# Minibinder Recognition of NifZ

The target is NifZ, a nitrogen fixation protein from Reinekea, and the sequence used may represent one domain of it. Its binding site combines the N-terminal segment with a group of strands and neighbouring loops.

Target sequence: MNTVANQVPKFAYGDEVRVVKNIRNDGTYQSNIKGRLLARRGRTGFIRHAGYYQQDQIVYQVHFLDTNEIIGCREVELISAKEHWVNNDFEYGDKAVLTVALNLEGQRIASKNDTVTVLAVDRENDEICYRIQIGEHDIDVPARALTLPADETAGLG

Starting 94-residue minibinder: MKKIKLNKEEEKLVKEAIKLGEKLVKKAKKLGVKDKKLAGLIIADEVNLFAKKKAKKESFKKVHFVVSNKLSRLLRKNGFNPFSGKGSKLDYEN

Predicted structure:
Amino acid sequence: MNTVANQVPKFAYGDEVRVVKNIRNDGTYQSNIKGRLLARRGRTGFIRHAGYYQQDQIVYQVHFLDTNEIIGCREVELISAKEHWVNNDFEYGDKAVLTVALNLEGQRIASKNDTVTVLAVDRENDEICYRIQIGEHDIDVPARALTLPADETAGLG
Amino acid sequence: MKKIKLNKEEEKLVKEAIKLGEKLVKKAKKLGVKDKKLAGLIIADEVNLFAKKKAKKESFKKVHFVVSNKLSRLLRKNGFNPFSGKGSKLDYEN
Repeated sequence: MNTVANQVPKFAYGDEVRVVKNIRNDGTYQSNIKGRLLARRGRTGFIRHAGYYQQDQIVYQVHFLDTNEIIGCREVELISAKEHWVNNDFEYGDKAVLTVALNLEGQRIASKNDTVTVLAVDRENDEICYRIQIGEHDIDVPARALTLPADETAGLG
Repeated sequence: MKKIKLNKEEEKLVKEAIKLGEKLVKKAKKLGVKDKKLAGLIIADEVNLFAKKKAKKESFKKVHFVVSNKLSRLLRKNGFNPFSGKGSKLDYEN
């Protein structure tokens, strides 16, 4: 029987944390409405409890004071509230629309109003940058190069 | 099953914290509290604050995690567990 710990928890009771991706109900939180948005990315809350779920996954019970709700969040869904954060409109897998044409080495690879897929968010600086997929290319663009699709509300909830 | 390795002082503190949890559960049962979820939250807060106050700074993350895990089992066993499932699609503990 192995008694050696595999990881040290990142957070403890009382720590203020920030949610870095939307947390949706998987069907087990209070209500039975599966897929409902429980916590929007960027919100902060306080660690109240922690435990293992699904064998080795660490889940924290995060208290959001403004709604007085306690919601389970996986460790990868959280950062310390002290870490740098700039709000982002898109995350991995989202569709976005170009506000500008894109050229690569003098060649047009995408046009204004083309739909692209977001692959990553870079918030290390004050300006949000996205990595997007265009055909066979992965390209980094500033946040201002992307806008929401005209009919996107169905995908956000 | 994975397990956080604790030193002797940390193990002793976990035992003390869980004994406090057991005492508080017994008290809540004796009083016949109606809102078991709220009672569970209060018990969890008291136990976690006890552990935070007594743990060395470098020990608290590990102590808190072990206490939380054991306390969750205690609360669930007695019908006081205030913590619901995760917000993701992950499966849950028994």

All structures and binding effects described here are computed, not measured in a laboratory. Each design is made from, and compared with, the best so far, called the working design. Target residues are identified as such, and all others belong to the binder.

## The third helix and the C-terminal loop

The first design is H64V/F65Y/G87Y/Y92M, and its predicted effect on binding is a large impairment. In the starting third helix, H64 lies against target A12, Y13 and H49 and hydrogen-bonds to the Y13 backbone, while F65 rests on target P9, A50, G51, Y52 and I58. Valine cannot make that bond, and tyrosine adds a hydroxyl to a largely nonpolar contact. Both may matter more than the peripheral loop replacements, but no reliable complex emerges to show it.

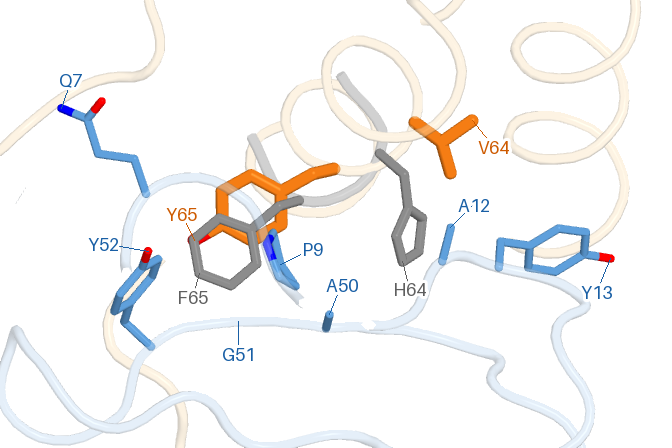
F65Y and H64V near target P9, A12, Y13 and Y52, with old side chains gray, new ones orange and target residues blue. These views use one predicted model apiece and draw its polar contacts as dashes; the discussion ignores those that don't recur across predictions.

The F83L/L90V variant is predicted to bind far less strongly than the working design. In the C-terminal loop, F83 packs against target H49, Q61 and I70, and the L90 backbone hydrogen-bonds to target D26. The variant's placement is uncertain, although leucine plausibly covers less surface than the ring it replaces.

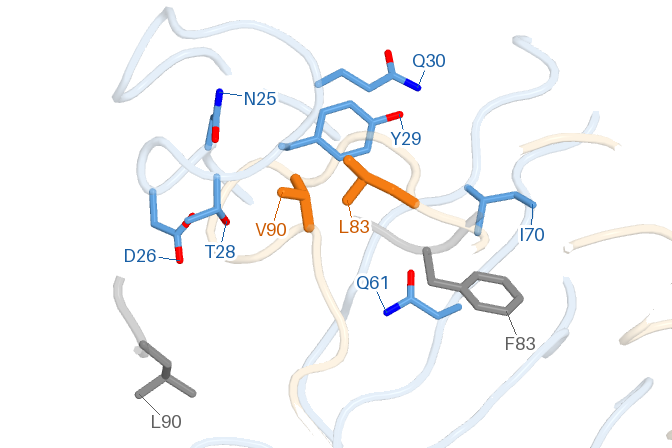
L90V and F83L, laid onto the earlier pose, near target D26, Q61 and I70.

Modelled binding after L41E/H64F/S88G/L90K is on par with that of the working design. F64 gives up histidine's hydrogen bond but extends its packing to target F11, I47, R48 and A50. K90 loses the backbone bond to target D26, and positions 41 and 88 remain marginal. Gains and losses may cancel, and the starting design is retained.

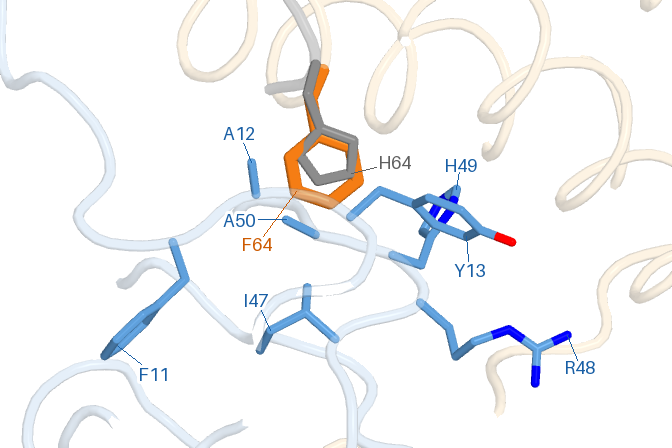
H64F among target F11, A12, Y13 and I47 to A50.

## The surface around target Y13 and H49

Introducing N48H/L90Y increases the predicted affinity. In the second helix, H48 keeps asparagine's packing on target Y13 but exchanges a hydrogen bond to the target R48 backbone for one to target H49, which also gains a bond from binder S72. Y90 loses the bond to target D26 and only grazes target R74. The polar contacts around target H49 are the likelier explanation, though neither replacement is tested alone. Both are carried forward.

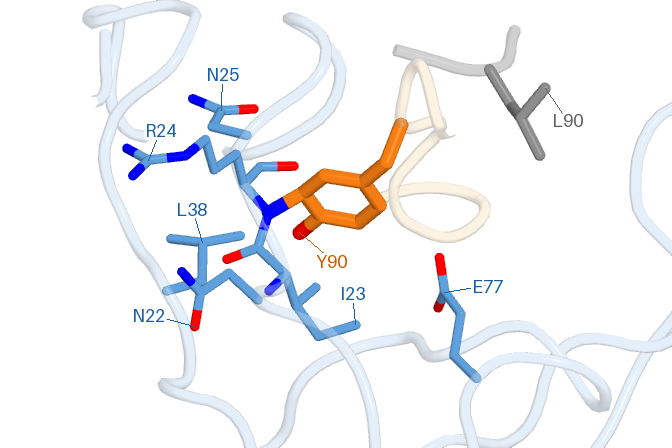
L90Y near target R24, N25 and E77, with the old binder laid onto the new pose.

With I4V/K5F/H64F/N69I, the computed affinity rises. F64 again spreads beyond histidine's footprint, now reaching target Y60 as well, and I69 packs on target G51 and Y52, which asparagine hardly reached. Near the N-terminus, V4 adds target Q7 to its contact with target P9, F5 settles on target V4 and N6, and K3 gains strand-like backbone bonds with target A5 and Q7. Broader nonpolar packing and backbone pairing probably both help. F64 cannot take sole credit, having appeared earlier without a net gain. This becomes the working design.

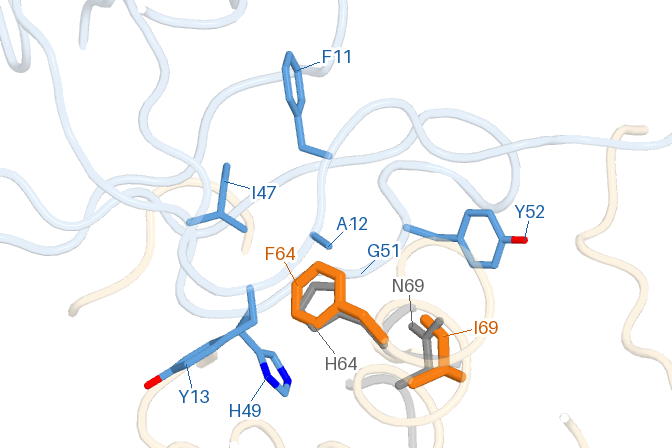
H64F and N69I beside target F11, Y13, H49, G51 and Y52.

## The helical face and its flanking loop

Against the working design, L49K/S88G/Y90P/Y92E is predicted to leave binding essentially unchanged. K49 packs on target Y13 as leucine did, presumably through its aliphatic stem. The loop loses the tyrosine contacts that the working design makes with target V59 and Y53, while G88 gains a backbone bond to target R74. The pose shifts, and backbone pairing with target A5 passes from K3 to V4. The working design stays.

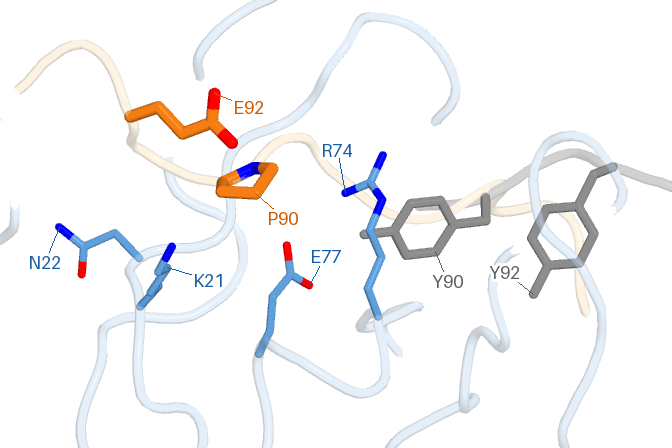
Y92E and Y90P near target N22, R74 and E77, with the old binder laid onto the new pose.

The binder is next changed by K3L/D45Y/F64Y/S68A, and a severe loss of binding is predicted. No dependable pose results, so the explanation rests on the old contacts. Tyrosine cannot reproduce the salt bridge from D45 to target R48, alanine lacks the hydroxyl with which S68 can bond to the target A50 backbone, and Y64 brings a polar group into a closely packed site. K3 pairs through its backbone, which leucine could in principle preserve.

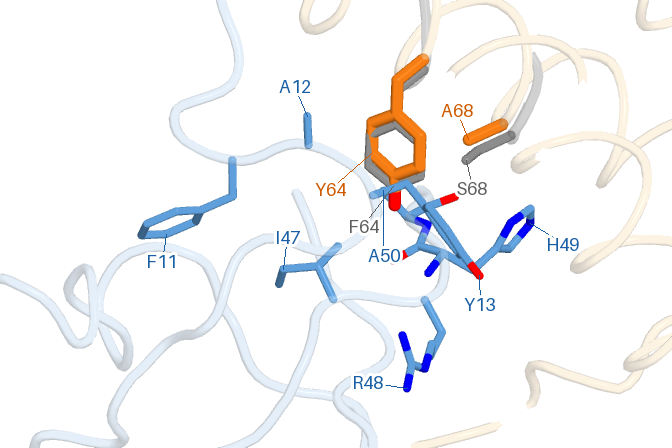
F64Y and S68A beside target F11, Y13, H49 and A50.

In the model, the L49K/K62H/F64I/K89F variant binds much less strongly than the working design. Of phenylalanine's broad footprint, I64 retains only target A12. The pose shifts, K49 loses target Y13, and position 62 stays marginal. F89 leaves target Y29 for target I23, N25, D26 and L38, without making up the deficit. Since L49K was tolerated before, the shorter, branched side chain at 64 is the leading suspect.

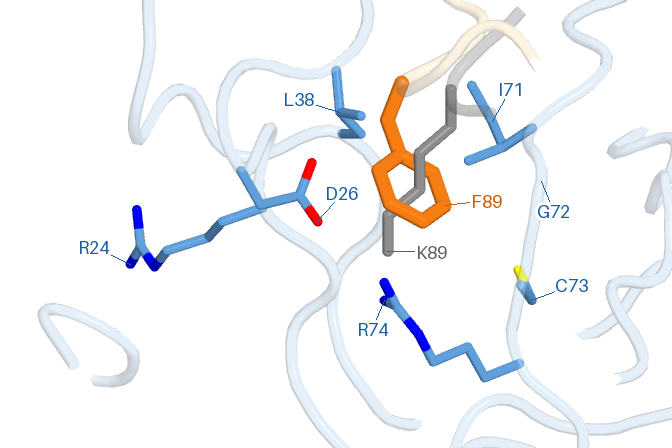
K89F near target R24, D26, L38 and R74.

Predicted binding after L49F/F60Y/K61Q/K86Y matches that of the working design. F49 and Y60 loosen the packing on target Y13 and A12, and Q61 trades a hydrogen bond to the target K10 backbone for contact with target P9 and F11. In a shifted pose, the formerly marginal position 86 packs on target Y53, V59 and R74 and bonds through its backbone to target T28. These changes may offset one another, and none is kept.

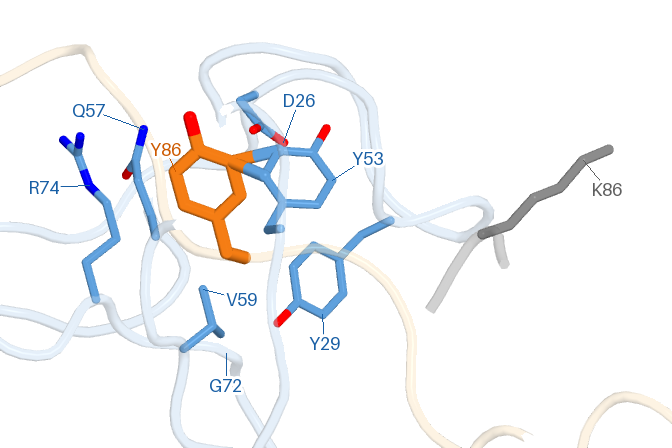
K86Y near target Y53, V59 and R74, with the old binder laid onto the new pose.

Introducing L41V/F64Y/S68K/S88D sharply decreases the expected affinity, and the complex cannot be placed with confidence. Valine shortens a side chain that rests on target I70, lysine may be too large for serine's niche against target H49 and A50, and aspartate charges a peripheral position. Both designs carrying Y64 fare badly, but both also replace S68, so the two effects cannot be separated.

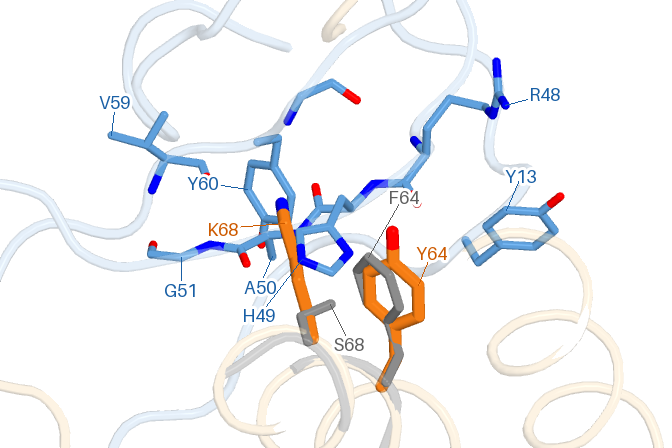
F64Y and S68K, laid onto the earlier pose, near target Y13, H49 and A50.

## Contacts at target A12, Y29 and the N-terminus

With L49K/F60R, the predicted affinity stays about where it was. K49 maintains packing on target Y13, whereas R60 loses phenylalanine's contact with that ring and only brushes target A12. The aromatic contact at 60 thus seems dispensable.

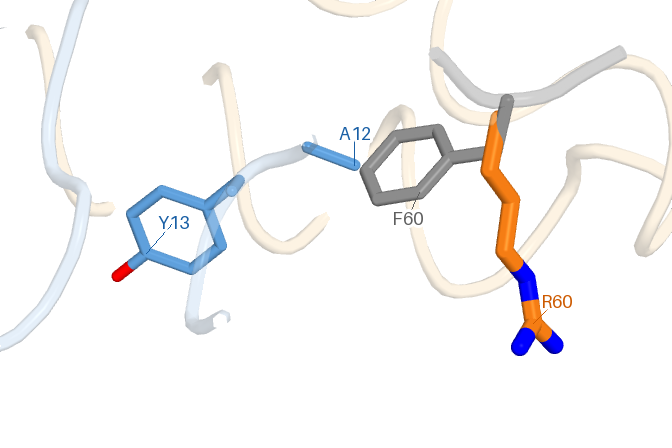
F60R beside target A12 and Y13.

Relative to the working design, K89P/Y92L is predicted to make neither a better nor a poorer binder. Position 89 moves from target Y29 to target L38, and position 92 loses target Y53 without finding a steady partner. The end of the loop appears to contribute little.

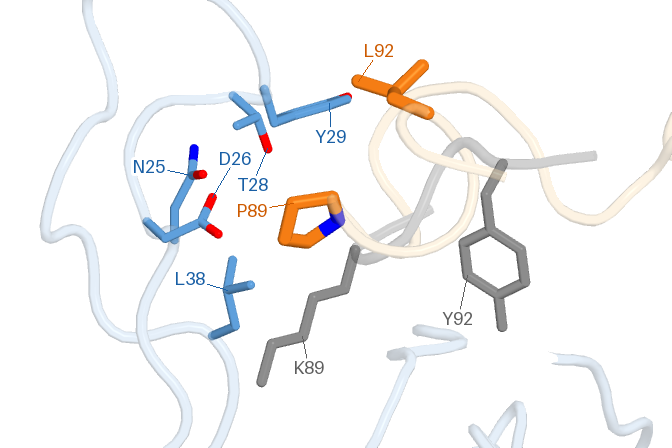
Y92L and K89P near target Y29 and L38, with the old binder laid onto the new pose.

The replacements L49I/F60S have no net effect on computed binding. Isoleucine preserves the contact with target Y13, while serine scarcely reaches target A12. New packing from K61 on target F11 and A12, and a bond from K52 to the target Y13 backbone, may compensate for the missing ring.

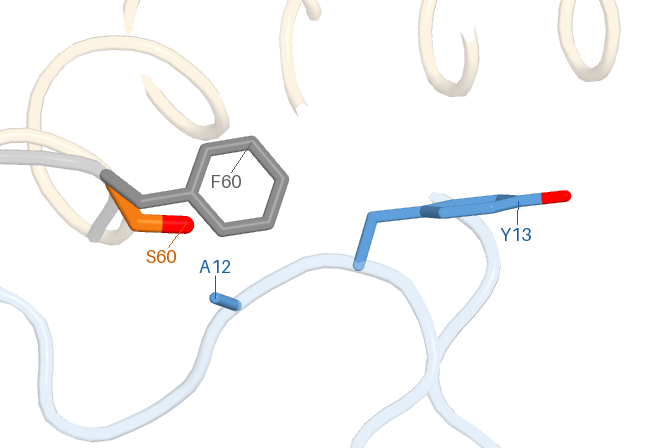
F60S beside target A12 and Y13.

The M1L/V4N/F5W/K89M variant is expected to bind about as strongly as the working design. The pose shifts and the backbone pairing of positions 1 and 3 disappears. L1 instead meets target Y52, and W5 takes up target P9, which N4 no longer holds. M89 leaves target Y29. Nonpolar packing may substitute here for the strand pairing.

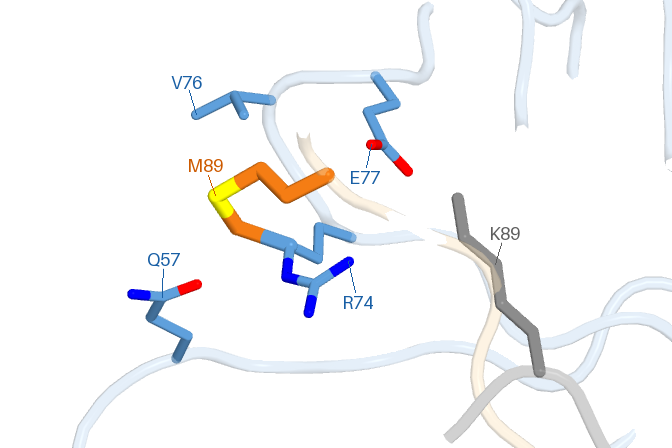
K89M near target R74 and E77, with the old binder laid onto the new pose.

Modelled binding after K3Q/F60L/K89A/Y92Q is level with that of the working design. Q3 loses the backbone bonds to target A5 and Q7, L60 barely reaches target A12, and A89 and Q92 release target Y29 and Y53. K61 gains target F11, but the contacts do not fully explain why these losses cost so little.

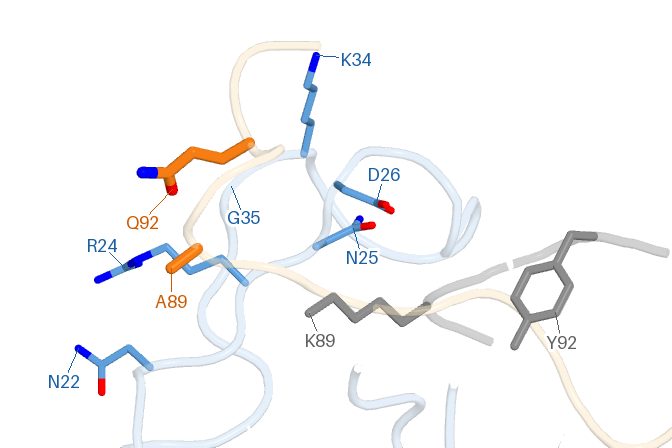
K89A and Y92Q near target R24, N25 and D26, with the old binder laid onto the new pose.

## The interface as a whole

The best design overall carries I4V/K5F/N48H/H64F/N69I/L90Y. It is predicted to bind far better than the starting minibinder, and its interface is modelled with confidence.

Final sequence: MKKVFLNKEEEKLVKEAIKLGEKLVKKAKKLGVKDKKLAGLIIADEVHLFAKKKAKKESFKKVFFVVSIKLSRLLRKNGFNPFSGKGSKYDYEN

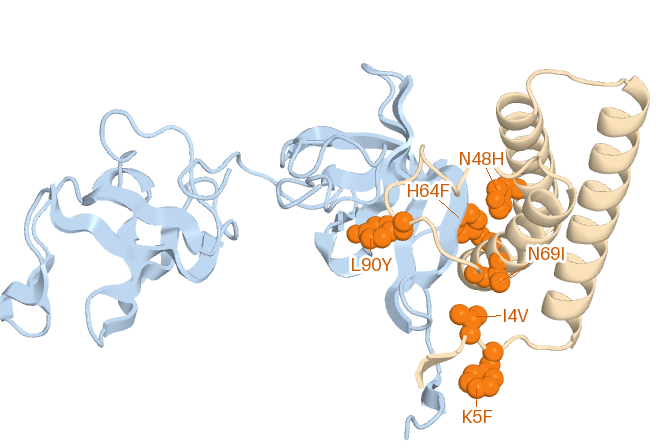
The final complex, with the target pale blue, the binder pale orange and side chains that differ from the start as orange spheres.

The predictions favor a helical face covering target P9 to Y13 and I47 to Y52, although no design isolates a single replacement. Phenylalanine suits position 64, with F65 and a nonpolar side chain such as I69 extending the packing. Around these, the favored polar groups are D45 opposite target R48, H48 and S72 bonding to target H49, and a small S68 against target A50. An aromatic F83 also appears worth retaining.

Positions 49 and 60, the N-terminal residues and positions 88 to 92 accept varied side chains, and added loop contacts bring no clear predicted gain. The replacements to avoid are those found only in designs with large predicted losses, chiefly valine, isoleucine or tyrosine at 64, tyrosine at 45 or 65, alanine or lysine at 68, and leucine at 83.